Scientist: The binder covers a surface made of a helix, nearby strands and connecting loops on the large ribosomal subunit protein mL53 from Debaryomycetaceae.

The target sequence is: MITKYFTHAVVRFHPFTEGARPARIFLQRLPSSTKIDCKVVTKPTDKQEIKVTFKDKHVMSVDPTTMNFEDMTDYFNVHSRKLRIQDAIQD

The starting design, an 87-residue minibinder, is: SKDERILNELFNLWSEGLDIFKDALDNHLAGRPGLSVEEAVKIAKRIIKRGERIAKGQSKRAKKIARLEKKILKTAIAIVLALAAAH

A model of the two together, with the target as the first chain:
Amino acid sequence: MITKYFTHAVVRFHPFTEGARPARIFLQRLPSSTKIDCKVVTKPTDKQEIKVTFKDKHVMSVDPTTMNFEDMTDYFNVHSRKLRIQDAIQD
Amino acid sequence: SKDERILNELFNLWSEGLDIFKDALDNHLAGRPGLSVEEAVKIAKRIIKRGERIAKGQSKRAKKIARLEKKILKTAIAIVLALAAAH
């Protein structure tokens, strides 16, 4: 997962649902430079979400109960690759 | 890298803690014999202390992850206690 362009991540999940493992893996991959807001929800019906804000203020989000970590990587990498190309061109 | 090994150790440790709690809750709700909710809480507190010890003296990233996993496990404890008390 390309995290260089993440500025803020909101991670909401229930610890005993299928969203827990992807959310915990995602949290581990975040660099120290990314601000993390982690909410551990208490009901399995509470909203579960991984939301990323990029350096250009673009926002993307996924439901961790519907994706594994590899699918999340592919989803967030779409915008990270765009920003990496823009960085390469601007210099 | 050293950070990747420490983060994997912490992940596996906290995964064990969450699994112990889930199993104890499931057995309690089903009326099955097994580790009691009280015993599971004691084990989870030891896992928290061990995780803090593993993260001590490590990178800022490893310490941040240890604090997040501690929050996750403490909330899991609260969920289990509430569900067990509700019958």

How do they fit together?

Colleague: The binder's helix 1 lies against the target's helix and a neighbouring loop, while its helix 3 also reaches across the strands. All structures and outcomes here are computed predictions, with nothing measured experimentally. Each trial is built on, and compared with, the best design so far, which we call the template.

Scientist: The first trial is L68F. The binder's Leu68, in helix 3, rests against Ile36 on a target strand. What happens?

Colleague: Predicted binding is about the same, so the template stays. The ring reaches the target's Leu27 and Cys38 as well as Ile36. There seems to be room for a larger nonpolar group, but little reward for it.

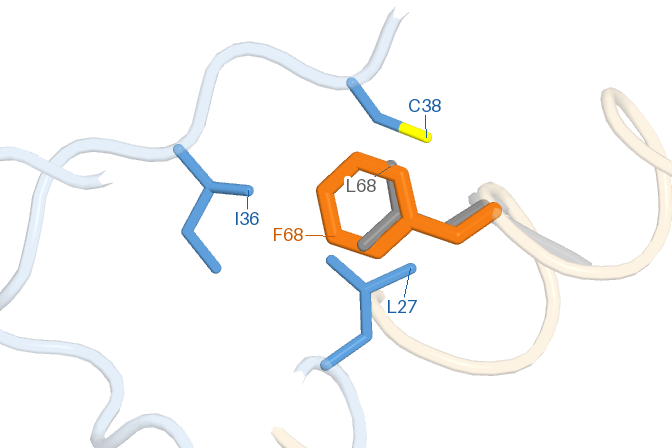
L68F beside target Leu27, Ile36 and Cys38, with the old side chain gray, the new one orange and target residues blue. Here and below, any dashes link polar atoms that lie close in one sampled model; the text counts only contacts that most of the models share.

Scientist: What about E69Y? Glu69, also in helix 3, forms a salt bridge with Arg24 on the target's helix.

Colleague: Predicted binding is far weaker, and the binder has no reliable placement. Tyrosine removes the negative charge and adds bulk, either of which could disrupt the fit around that arginine.

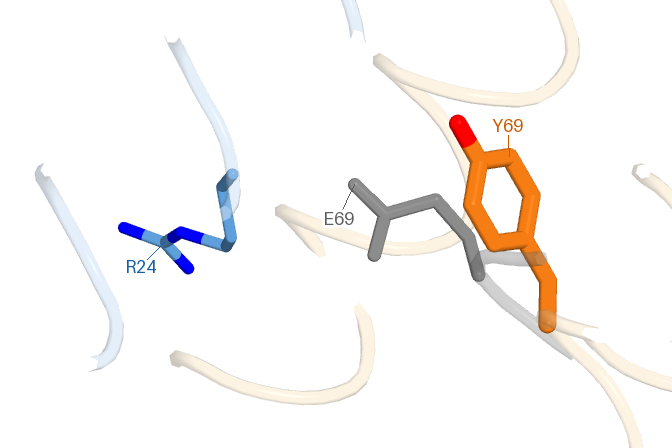
E69Y shown with target Arg24.

Scientist: On the binder's helix 1, Ser15 hydrogen-bonds to the same target arginine. How does S15W fare?

Colleague: It gives weaker predicted binding. Tryptophan lies against Arg24 without the hydrogen bond, and the binder shifts. Some contacts appear, but the backbone hydrogen bonds from binder Leu7 and Phe11 to target Gln28 and Arg24 vanish. The large ring probably cannot fit without displacing its neighbours.

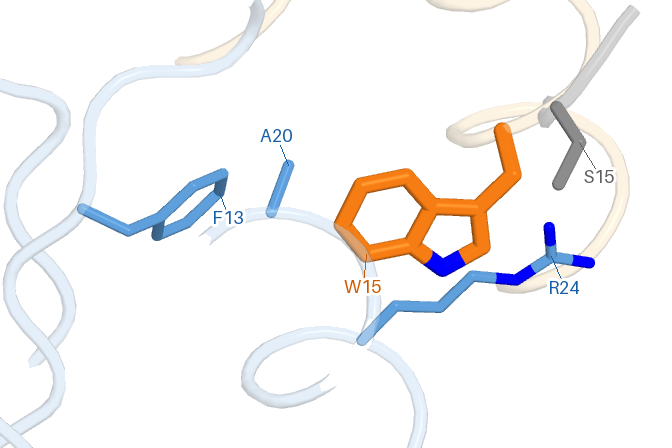
S15W among target Phe13, Ala20 and Arg24.

Scientist: W14K changes the adjacent binder residue, a tryptophan that only grazes the target's Arg24.

Colleague: Predicted binding is weaker. Lysine makes similarly marginal contact, so the contacts don't explain it. A positive charge near arginine may be unfavorable, or the aromatic ring may support the binder's own fold.

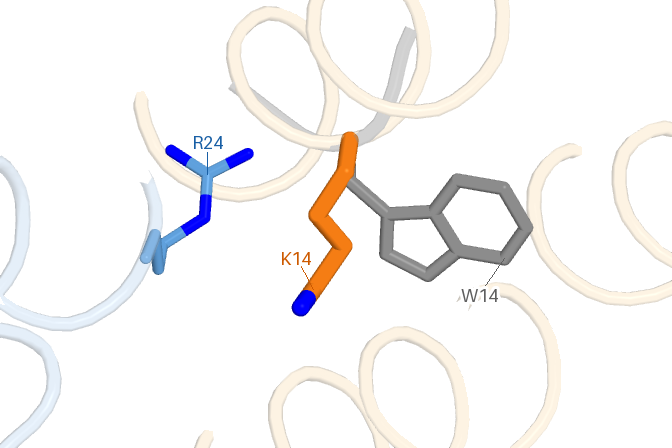
W14K near target Arg24.

Scientist: F11Q and K22I come together in helix 1. Phe11 nestles among the target's Arg21, Arg24, Ile25 and Gln28, while Lys22 touches Phe16 in a target loop.

Colleague: The pair makes predicted binding far weaker, with no dependable arrangement of the complex. Replacing a well-surrounded ring with polar glutamine is a plausible cause, though this trial cannot separate the two changes.

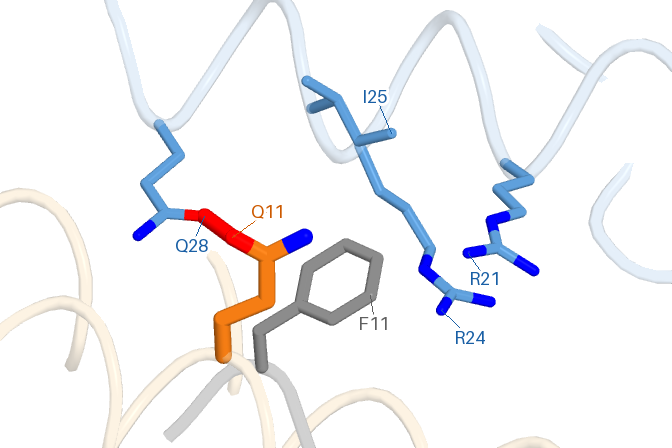
F11Q with target Arg21, Arg24, Ile25 and Gln28.

Scientist: Back at binder Leu68, against the target's Ile36, what does L68K do?

Colleague: Predicted binding comes out weaker. Lysine still touches Ile36, but binder Lys71 loses its hydrogen bond to the backbone of target Cys38. Since leucine and phenylalanine both serve here, this patch probably prefers a nonpolar partner to a charged one.

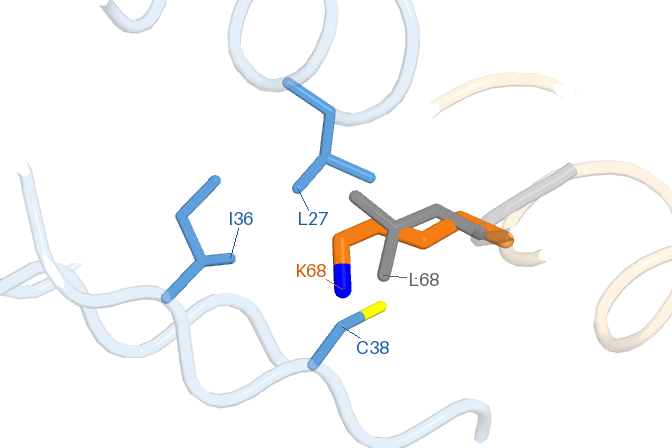
L68K beside target Leu27, Ile36 and Cys38.

Scientist: And F11I by itself? That replaces the ring lying among Arg21, Arg24, Ile25 and Gln28 on the target's helix.

Colleague: Binding is predicted to be far weaker, and the binder cannot be placed with confidence. Being hydrophobic is apparently not enough. Short, branched isoleucine probably cannot cover the surface that a flat phenyl ring does.

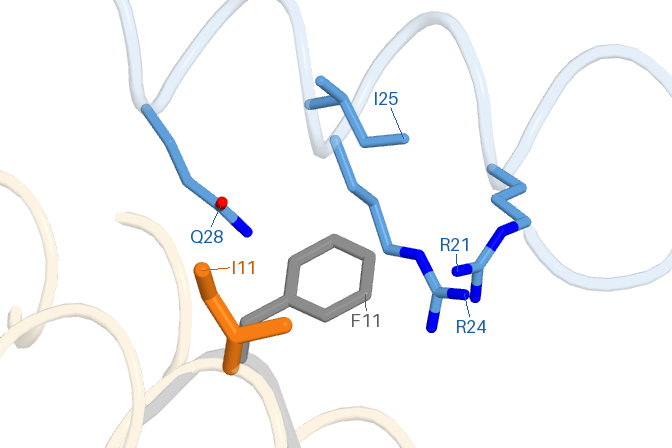
F11I among target Arg21, Arg24, Ile25 and Gln28.

Scientist: K64R is in helix 3, where Lys64 hydrogen-bonds to the backbone of target Thr34 and leans on Ile36.

Colleague: Predicted binding is stronger, and this variant becomes the template. Arg64 keeps both contacts and adds hydrogen bonds to the backbone of target Leu30 and Pro31. Binder Ile65 also picks up target Leu27. Arginine spreads several hydrogen-bond donors across its tip, which likely suits a loop offering several carbonyl oxygens.

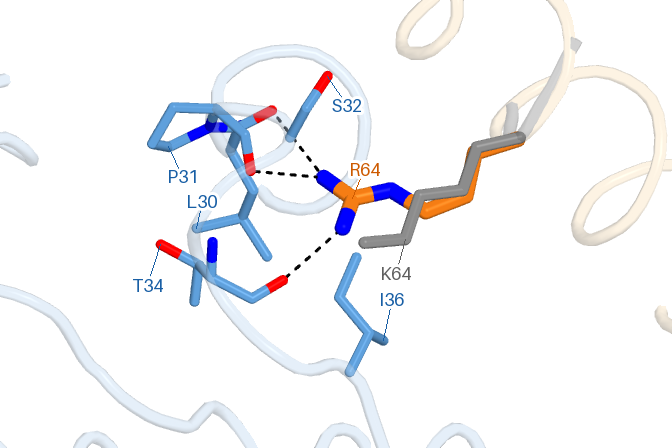
K64R with target Leu30, Pro31, Ser32, Thr34 and Ile36.

Scientist: What of W14F with I65L? Trp14 just brushes the target's Arg24, and Ile65, in helix 3, sits against Leu27 and Gln28 of the target's helix.

Colleague: Together they give far stronger predicted binding, and both enter the template. Each new residue has the same partners as the old one. Elsewhere, binder Asn8 gains a hydrogen bond to target Gln28 as binder Leu7 loses one, and binder Arg61 gains one to the backbone of target Leu30. The helices may settle better, and leucine generally suits a helix better than isoleucine, but neither change can be credited alone.

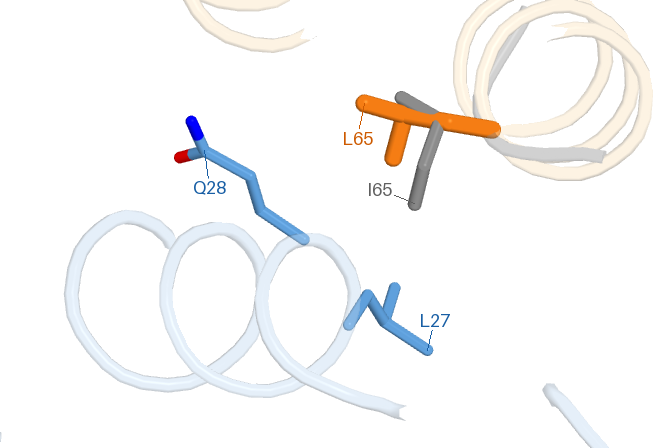
I65L beside target Leu27 and Gln28.

Scientist: K22G removes the helix 1 side chain that touches the target's Phe16. What follows?

Colleague: Predicted binding is essentially unchanged, and the template keeps lysine. Glycine hardly reaches Phe16, and binder Leu65 loses touch with target Leu27. Neither contact appears to matter much.

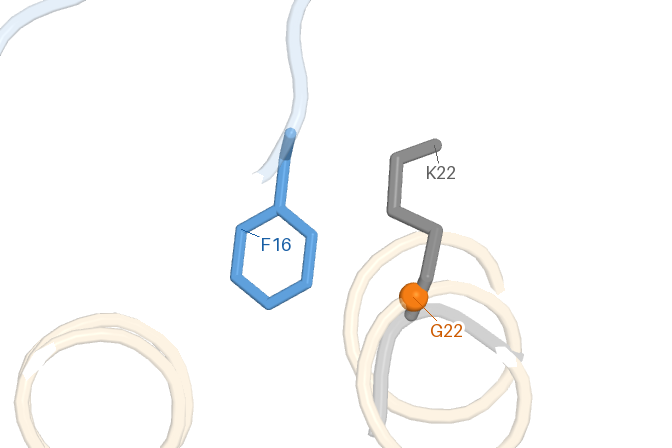
K22G near target Phe16.

Scientist: Now F11W with S15W. Phe11 contacts the target's Arg21, Arg24, Ile25 and Gln28, and Ser15 hydrogen-bonds to that Arg24.

Colleague: The prediction is far weaker binding. Trp11 keeps most of those partners but loses Arg21, while Trp15 lies against both arginines without serine's hydrogen bond. Binder Leu65 and Leu68 also lose target Leu27 and Ile36, respectively. Two bulky rings may crowd helix 1 and disturb the seating of helix 3.

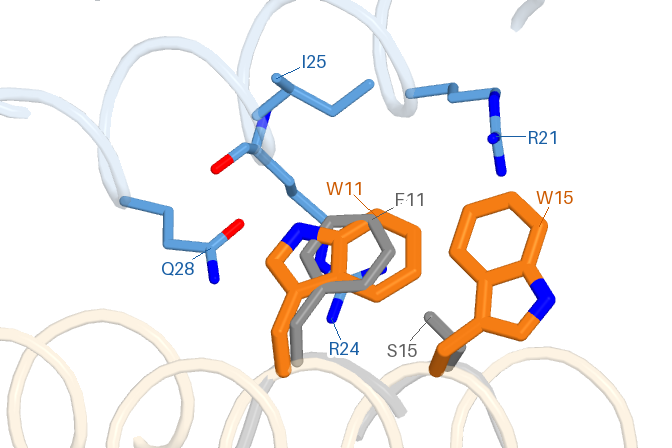
F11W and S15W with target Arg21, Arg24, Ile25 and Gln28.

Scientist: R64N and E69D shorten two binder side chains. Arg64 bonds to the backbone of target Leu30, Pro31 and Thr34, and Glu69 pairs with target Arg24.

Colleague: With these, predicted binding is weaker. Asp69 keeps the salt bridge, but Asn64 loses the loop hydrogen bonds and the contact with target Ile36, merely skimming Ser32. Lost reach at position 64 is a likely cause, although the shorter acid could contribute.

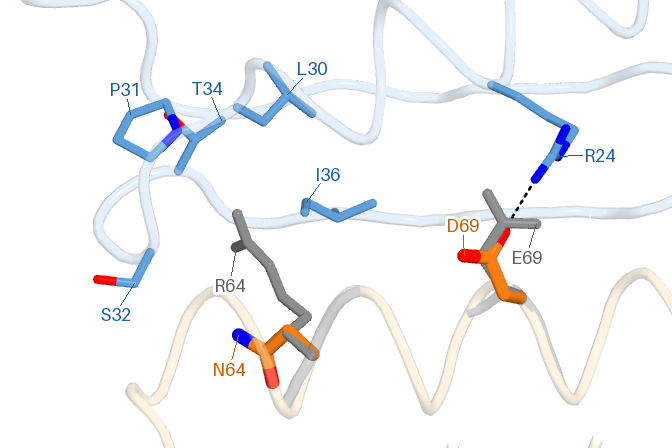
R64N and E69D with target Arg24, Leu30, Pro31, Ser32, Thr34 and Ile36.

Scientist: How about F21I? Phe21, in helix 1, meets the ring of the target's Phe16.

Colleague: It makes predicted binding stronger and is carried into the template. Ile21 touches the same residue, so the contacts offer no explanation. Perhaps the smaller side chain fits more comfortably beside that ring.

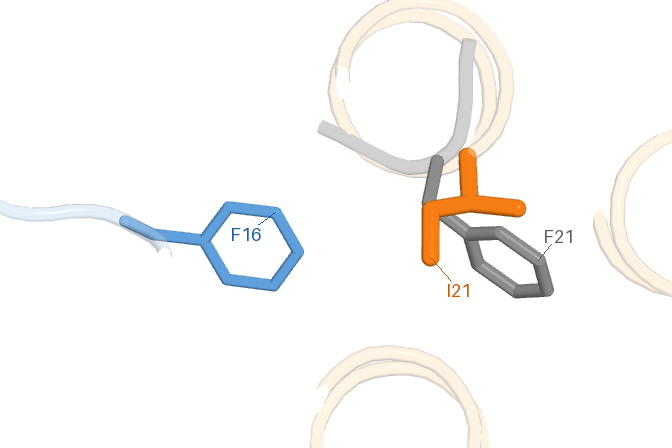
F21I beside target Phe16.

Scientist: Next are K22W and R64W. Lys22 touches target Phe16, while Arg64 bonds to the target's loop backbone and rests on Ile36.

Colleague: Predicted binding is weaker than the template's. Trp22 still meets Phe16. Trp64 lies against target Leu27 and Ile36 but makes none of the loop hydrogen bonds, and binder Leu68 trades Ile36 for Leu27. Nonpolar contact probably cannot replace those bonds, though K22W may share the blame.

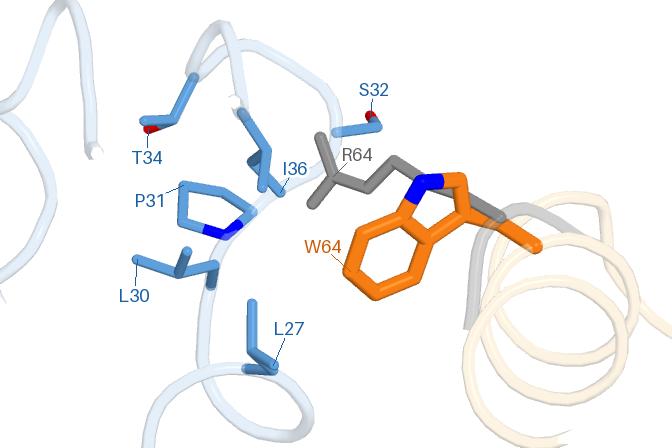
R64W with target Leu27, Leu30, Pro31, Ser32, Thr34 and Ile36.

Scientist: S15E comes with K22L. The serine hydrogen-bonds to target Arg24, and the lysine lies by target Phe16. What is the result?

Colleague: Predicted binding holds about level, so neither is adopted. Glu15 forms salt bridges with the target's Arg21 and Arg24, and Leu22 keeps the Phe16 contact. Surface salt bridges often barely repay the cost of shedding water, which may apply here.

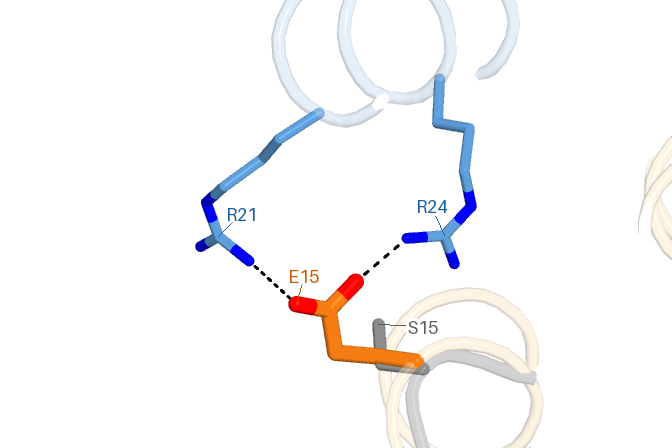
S15E with target Arg21 and Arg24.

Scientist: Consider E69R with I72N, both in helix 3. Glu69 pairs with target Arg24, and Ile72 covers Phe13 and Val40 on the target's strands.

Colleague: Far weaker binding is predicted, and no trustworthy placement emerges. Arginine would face another positive charge, and asparagine would put a polar group on a hydrophobic patch. Either could be responsible.

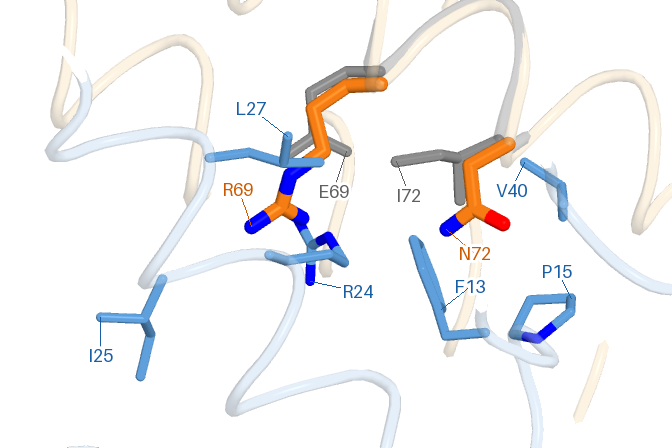
I72N and E69R, laid onto the earlier design's pose, with target Phe13, Pro15, Arg24, Ile25, Leu27 and Val40.

Scientist: And N8S? Asn8, in helix 1, hydrogen-bonds to the target's Gln28.

Colleague: Predicted binding is much the same, and the template keeps asparagine. Serine scarcely reaches Gln28, which suggests that this hydrogen bond contributes little.

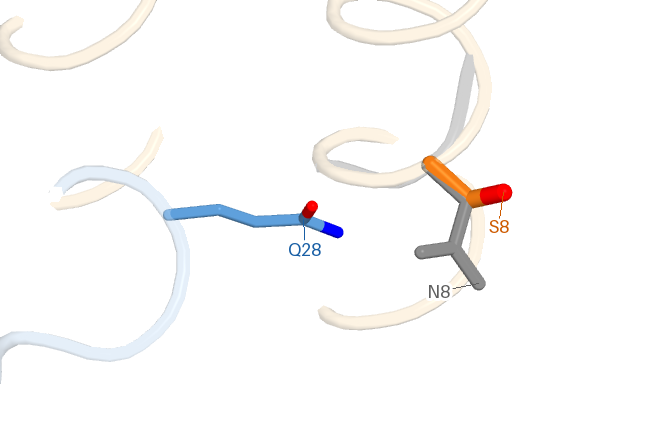
N8S near target Gln28.

Scientist: Which design is best overall?

Colleague: The one carrying W14F, F21I, K64R and I65L. Its predicted binding is far stronger than the starting design's, and its interface is modelled with confidence.

Its sequence is: SKDERILNELFNLFSEGLDIIKDALDNHLAGRPGLSVEEAVKIAKRIIKRGERIAKGQSKRAKRLARLEKKILKTAIAIVLALAAAH

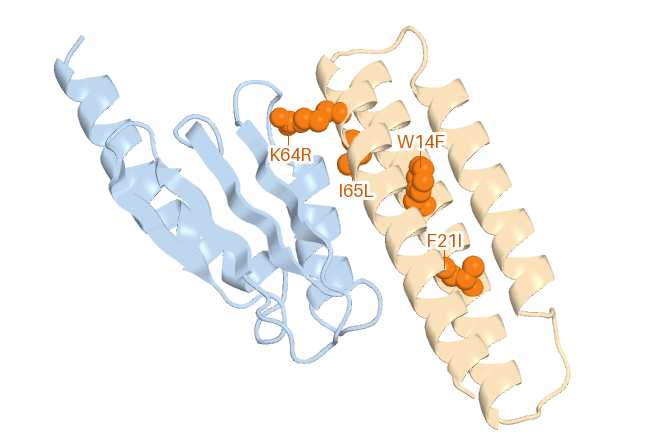
The final complex, with the target pale blue, the binder pale orange and the side chains that differ from the start as orange spheres.

Scientist: So what does this target want from a binder?

Colleague: The predictions favor phenylalanine at binder position 11 against the target's helix, an acid at 69 facing target Arg24, and arginine at 64 to hydrogen-bond with the backbone of target Leu30, Pro31 and Thr34. Around these, they favor nonpolar binder residues: leucine or phenylalanine at 68, isoleucine at 21, and Phe14 with Leu65, which are supported only as a pair. Binder Ile72, Thr75, Ala76, Ile79 and Val80 cover the target's strands and the loop around its Phe16, though none is tested alone.

Binder positions 8 and 22 look tolerant, and 15 takes serine or, alongside Leu22, glutamate. The predictions argue against isoleucine at 11, tryptophan at 15, lysine at 14 or 68, and giving up the negative charge at 69. Combinations that replace Phe11 or lose the loop hydrogen bonds at 64 are also best avoided.